# Designing a minibinder for Hydra vulgaris dUTPase

The target is deoxyuridine 5'-triphosphate nucleotidohydrolase from Hydra vulgaris.

Target sequence: MKTVKITDTKGWSLYATKGSAAFDLRSTERVVILPYQRILISTGVFISQMDRDLQGWITSKSGLAIHNGITVLNSPGIIDSDYRNEIHVILYNSSIETYTVTVGQSIAQMTFVPVFFAERISWTVDKNKNSQMEIQSMLSDNERKGGFGSTGL

Starting binder: MIYKAKSVNDDALIALARDYVRKTLAPSARYRIRDIRVKELSPDTWQILMDATDREDGKPKKLWIAARLLRGLLFLAIVDDDGEEPRFSAERR

Here is the predicted structure of the unmutated complex.
Amino acid sequence: MKTVKITDTKGWSLYATKGSAAFDLRSTERVVILPYQRILISTGVFISQMDRDLQGWITSKSGLAIHNGITVLNSPGIIDSDYRNEIHVILYNSSIETYTVTVGQSIAQMTFVPVFFAERISWTVDKNKNSQMEIQSMLSDNERKGGFGSTGL
Amino acid sequence: MIYKAKSVNDDALIALARDYVRKTLAPSARYRIRDIRVKELSPDTWQILMDATDREDGKPKKLWIAARLLRGLLFLAIVDDDGEEPRFSAERR
């Protein structure tokens, strides 16, 4: 059985139905997003536990996208199985209208997806053309912590 | 609301914000504006705070307006009229 445990400091995060594949991420802040700007928004949600072969995906809400031009800029936002910091959403306003996010408003959705790791035998490193970096099996990587460009990827 | 402008200073922003509020809030006499402050958030991006009194109940009100100048067009939007300061996308966190 695969396990994901979430700490939700606001008590807002729920699946809408038993058949829902994703749950809402909601803003803890009142935020104004001016035209063609982006902003990092707190959700109050943390991953307490996630199996190593799972990842989280943060994606846009279709209503916000079509009606207001509001998208998750880095969709799908990937949450690694060892990420323990607060989940944030990067919203982007692609419209000429200023958009206001209210406290508790659903701004994104999150689902969990299997991870299939590459193995070394599936890769070829061309030392004449490409990086001199040696690639080891990713299955032997140590647990990583950080976010928003804190890893060496 | 969109205005044509190549550049703006604080006085122009204040004048346009007053015009914008007058045009968008009906009846136009509902708020007595006591003070208007402009804060630059980043180049060509401002927040404008109007301290007002709601004439219907006598209570103080804060009106937040976002302003952005982009390629000769000044975009103004009232954020809301409930008085709490929002975080703007142009602010440093």

All structures and binding effects described here are computed predictions rather than measurements.

1. What happens on changing the binder's loop residue glutamate 84 to tyrosine? Result: The mutant scores about level with the starting design, which remains the template, the best design so far and the basis of the next mutant. Tyr84 adds packing against target Arg30 and Val103, to no evident benefit. Both residues hydrogen-bond to Arg30 through their backbone, which may matter more than the side chain.

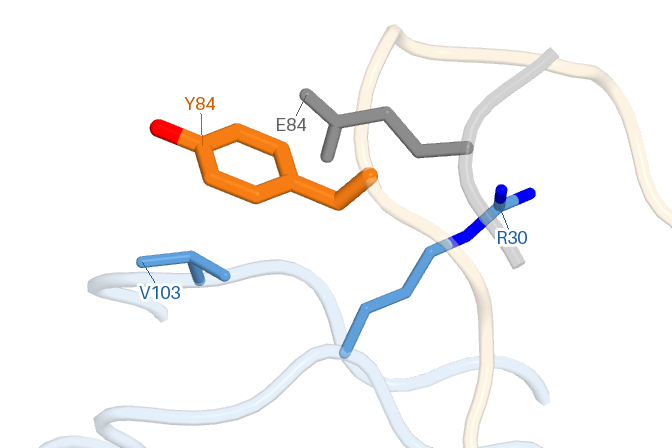
Glutamate 84 to tyrosine near target Arg30 and Val103, with the old side chain gray, the new one orange and target residues blue. These views use one predicted model apiece and draw its polar contacts as dashes; a bond that most other predictions lack is treated as absent in the text.

2. What follows from changing threonine 45 to alanine, phenylalanine 88 to isoleucine, serine 89 to threonine and alanine 90 to serine? Result: The set is predicted to weaken binding and is dropped. In the template, Thr45 on strand 3 touches target Leu34, while loop residues 88 to 90 lie along target Val32, Leu34 and Gln37. Side chains branched near the backbone may disturb that loop, but the mutant cannot be placed reliably and no mutation is isolated.

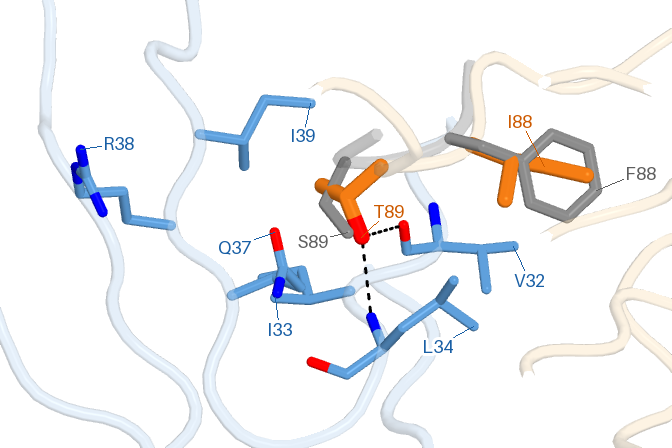
Serine 89 to threonine and phenylalanine 88 to isoleucine, with target Val32, Ile33, Leu34 and Gln37.

3. How does the binder respond to alanine 67 to valine, arginine 68 to tyrosine, aspartate 80 to tyrosine and glycine 83 to tryptophan? Result: It scores below the template, which stays. Binder Arg68 originally contacts target Leu34, Pro35 and Gln37, and Asp80 forms a salt bridge with target Arg30. The new contacts are uncertain, and any of the mutations could be responsible.

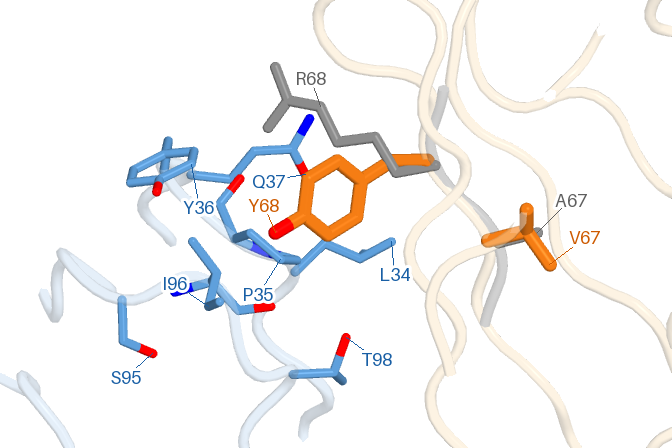
Arginine 68 to tyrosine and alanine 67 to valine, overlaid on the template's pose near target Leu34, Pro35 and Ile96.

4. What about alanine 77 to serine, valine 79 to alanine, glutamate 85 to glutamine and alanine 90 to leucine? Result: This mutant is expected to be a weaker binder and is not kept. On the template's strand 5, Ala77 rests against target Thr98 and Val79 against target Val32. Reduced nonpolar packing is a possible cause, though no dependable model of this complex emerges.

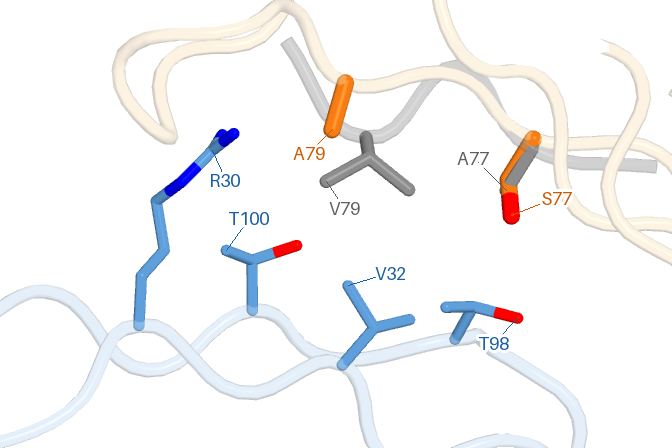
Valine 79 to alanine and alanine 77 to serine, overlaid on the template's pose near target Val32 and Thr98.

5. What do threonine 45 to alanine and arginine 68 to tyrosine do as a pair? Result: They are predicted to strengthen binding, and both enter the template. On strand 4, Tyr68 trades arginine's contacts for packing against target Pro35 and Thr98 and a hydrogen bond to the Ile96 backbone. Binder Leu70 also reaches Ile96, while Ala45, Ala66 and Phe88 largely lose contact with target Leu34. A ring with a polar tip seems to suit this patch, although the pair shares the credit.

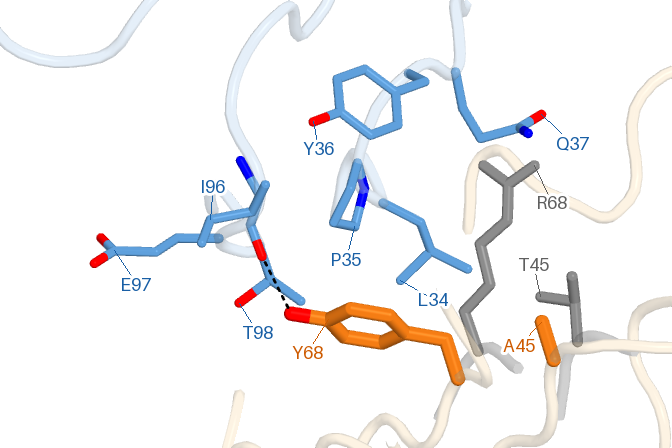
Arginine 68 to tyrosine and threonine 45 to alanine, with target Leu34, Pro35, Ile96 and Thr98.

6. What is the effect of valine 79 to phenylalanine with arginine 87 to glutamine? Result: The mutant scores far below the template and is discarded. Binder Arg87 forms a salt bridge with target Glu29 and hydrogen-bonds to the backbones of Arg30, Val32 and Leu40. Neutral glutamine cannot keep the bridge, and phenylalanine may crowd target Val32. Both explanations are inferences, since the mutant's placement is uncertain.

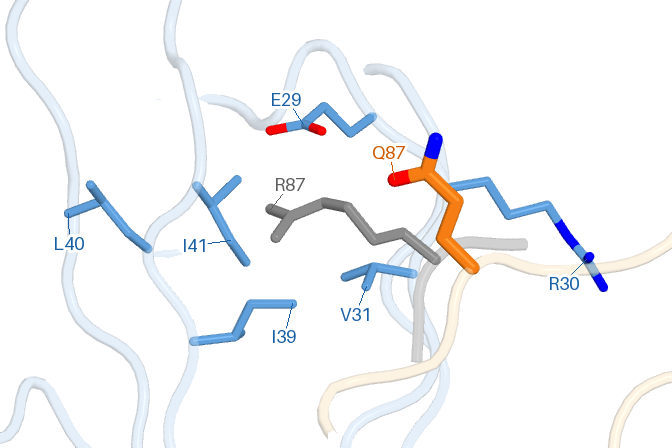
Arginine 87 to glutamine, with target Glu29, Arg30, Ile39 and Leu40.

7. How does glutamate 84 to isoleucine compare? Result: Weaker binding is predicted, so Glu84 stays. The new geometry is unresolved, but isoleucine, unlike glutamate or tyrosine, branches next to the backbone and may distort the loop's hydrogen bond to target Arg30.

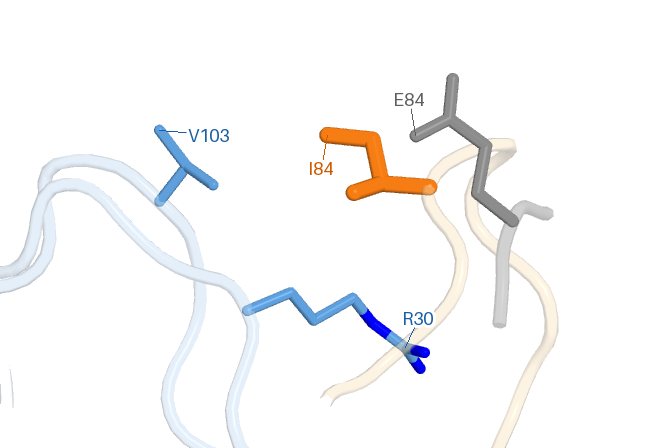
Glutamate 84 to isoleucine, with target Arg30 and Val103.

8. What comes of glycine 83 to alanine and proline 86 to tryptophan in the same loop? Result: The pair scores below the template and is left behind. Binder Pro86 nestles against target Arg30 and Val32, whereas Gly83 only grazes Arg30. Glycine and proline often set a loop's shape, so either replacement could alter it, though there is no trustworthy structure to check.

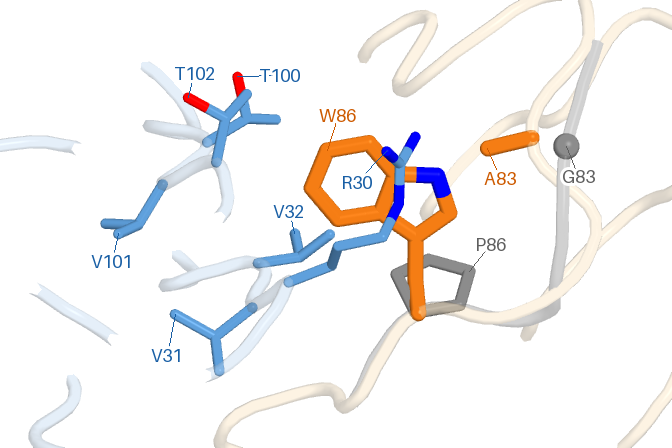
Proline 86 to tryptophan and glycine 83 to alanine, with target Arg30, Val32 and Thr100.

9. What about proline 86 to valine with serine 89 to aspartate? Result: The mutant is expected to be a far weaker binder, and the template stands. Binder Ser89 pairs with the backbone of target Val32, hydrogen-bonds to that of Leu34, and fits against Ile33, Gln37 and Ile39. A charge may be costly in this snug, partly nonpolar site, but proline is lost too and the new contacts are unknown.

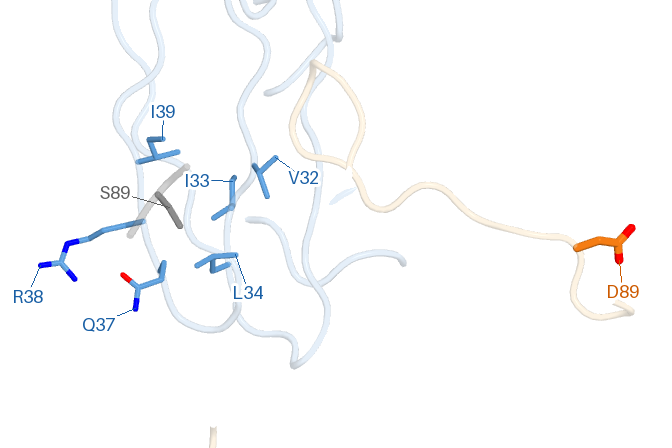
Serine 89 to aspartate, overlaid on the template's pose near target Val32, Ile33, Leu34 and Ile39.

10. What does alanine 66 to serine do on strand 4? Result: It is predicted to weaken binding greatly and is rejected. Binder Ala66 only brushes target Leu34 and Thr98, and Ser66 cannot be positioned with confidence. The contacts do not explain so large an effect.

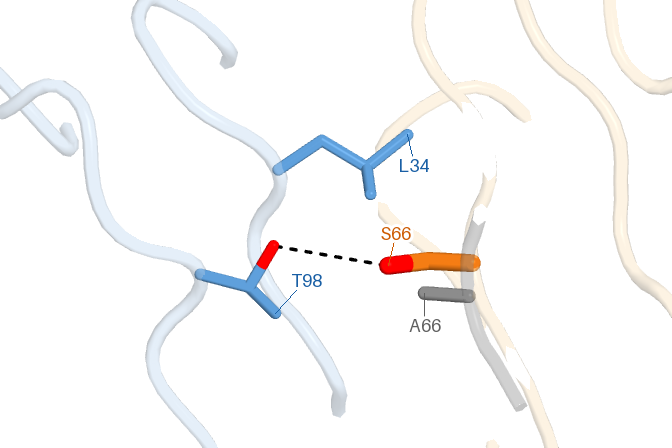
Alanine 66 to serine, with target Leu34 and Thr98.

11. How does proline 86 to glutamate fare alone? Result: It scores far below the template, so Pro86 stays. Although glutamate could in principle pair with target Arg30, no reliable bound arrangement appears. Each mutant lacking Pro86 has lost ground, suggesting that its rigid ring and its fit against target Arg30 and Val32 matter.

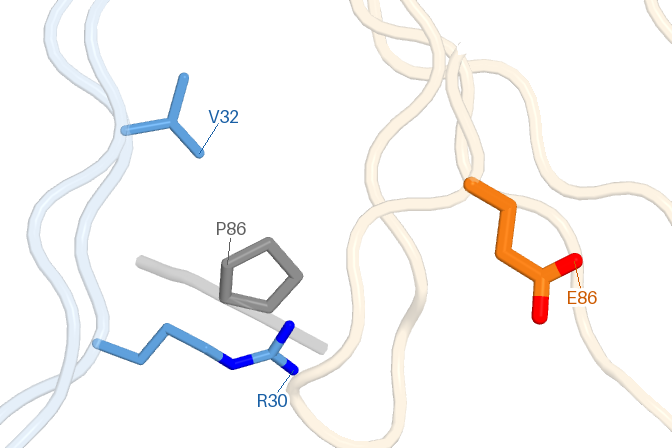
Proline 86 to glutamate, overlaid on the template's pose near target Arg30 and Val32.

12. What follows from aspartate 80 to alanine on strand 5? Result: The mutant is expected to be a stronger binder and becomes the template. Ala80 still touches target Arg30 but gives up the salt bridge. Binder Asp82 already pairs with that arginine, so another acid nearby may cost more in repulsion and lost hydration than it returns.

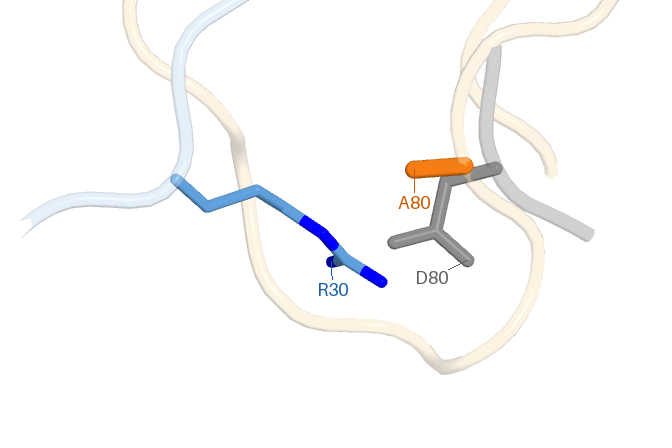
Aspartate 80 to alanine, with target Arg30.

13. What is the effect of isoleucine 65 to leucine on strand 4? Result: This mutant scores far above the template and replaces it. Neither side chain makes lasting contact with the target. Elsewhere, binder Val79 gains packing against target Thr98, and binder Asp81 takes over from Asp82 in the salt bridge to target Arg30, adding a backbone hydrogen bond. Leucine may act indirectly, by adjusting how the binder's strands sit.

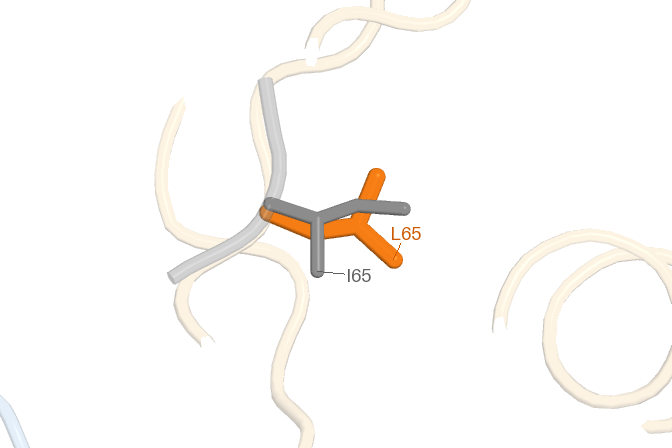
Isoleucine 65 to leucine, with no target residue near enough to draw.

14. What happens with tyrosine 20 to threonine, glutamine 47 to arginine, phenylalanine 75 to histidine and aspartate 81 to glutamate? Result: Together they are predicted to strengthen binding, and all are carried forward. Binder positions 20 (helix 1) and 47 (strand 3) have no steady target contact, and His75 loses phenylalanine's faint touch on target Ile96. Glu81 keeps the backbone hydrogen bond to target Arg30 without the salt bridge, while binder Tyr68 gains packing against target Leu34. No single mutation can be credited.

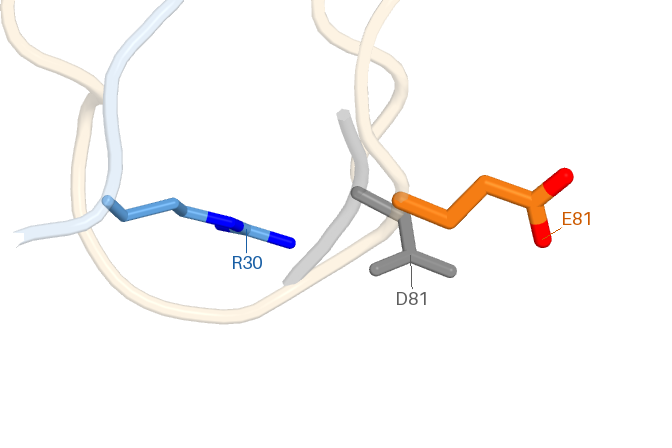
Aspartate 81 to glutamate, with target Arg30.

15. How does glutamate 84 to aspartate compare? Result: Predicted binding is essentially unchanged, and the template keeps Glu84. The shorter residue makes the same backbone hydrogen bond to target Arg30, consistent with side-chain length mattering little here.

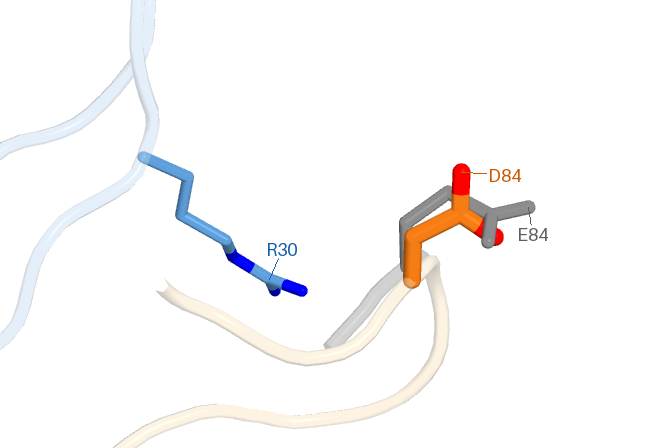
Glutamate 84 to aspartate, with target Arg30.

The best design is mutant 14, which scores far above the start and has a confidently predicted interface. It carries Thr20, Ala45, Arg47, Leu65, Tyr68, His75, Ala80 and Glu81.

Final binder: MIYKAKSVNDDALIALARDTVRKTLAPSARYRIRDIRVKELSPDAWRILMDATDREDGKPKKLWLAAYLLRGLLHLAIVAEDGEEPRFSAERR

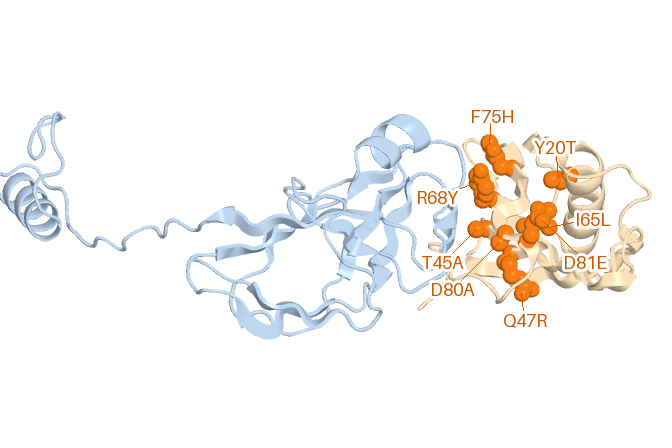
The final complex, with the target pale blue, the binder pale orange and side chains that differ from the start as orange spheres.

The predictions favor a binder whose residues 86 to 90 run along target Arg30 to Leu34, pairing backbone to backbone. They favor keeping rigid Pro86, positive Arg87 opposite target Glu29, and small, neutral Ser89, although only proline was replaced on its own. Nearby, aromatic Tyr68 and nonpolar Leu70 cover target Leu34 to Tyr36, Ile96 and Thr98, while Val79 and Phe88 meet target Val32. Around target Arg30, backbone hydrogen bonds from binder residues 81, 82 and 84 appear more useful than salt bridges, and alanine is preferred to aspartate at 80. Away from the main contacts, the binder does better with leucine at 65 and alanine at 66. The clearest things to avoid are serine at 66, isoleucine at 84 and glutamate at 86, along with the pairings of Phe79 with Gln87 and Val86 with Asp89.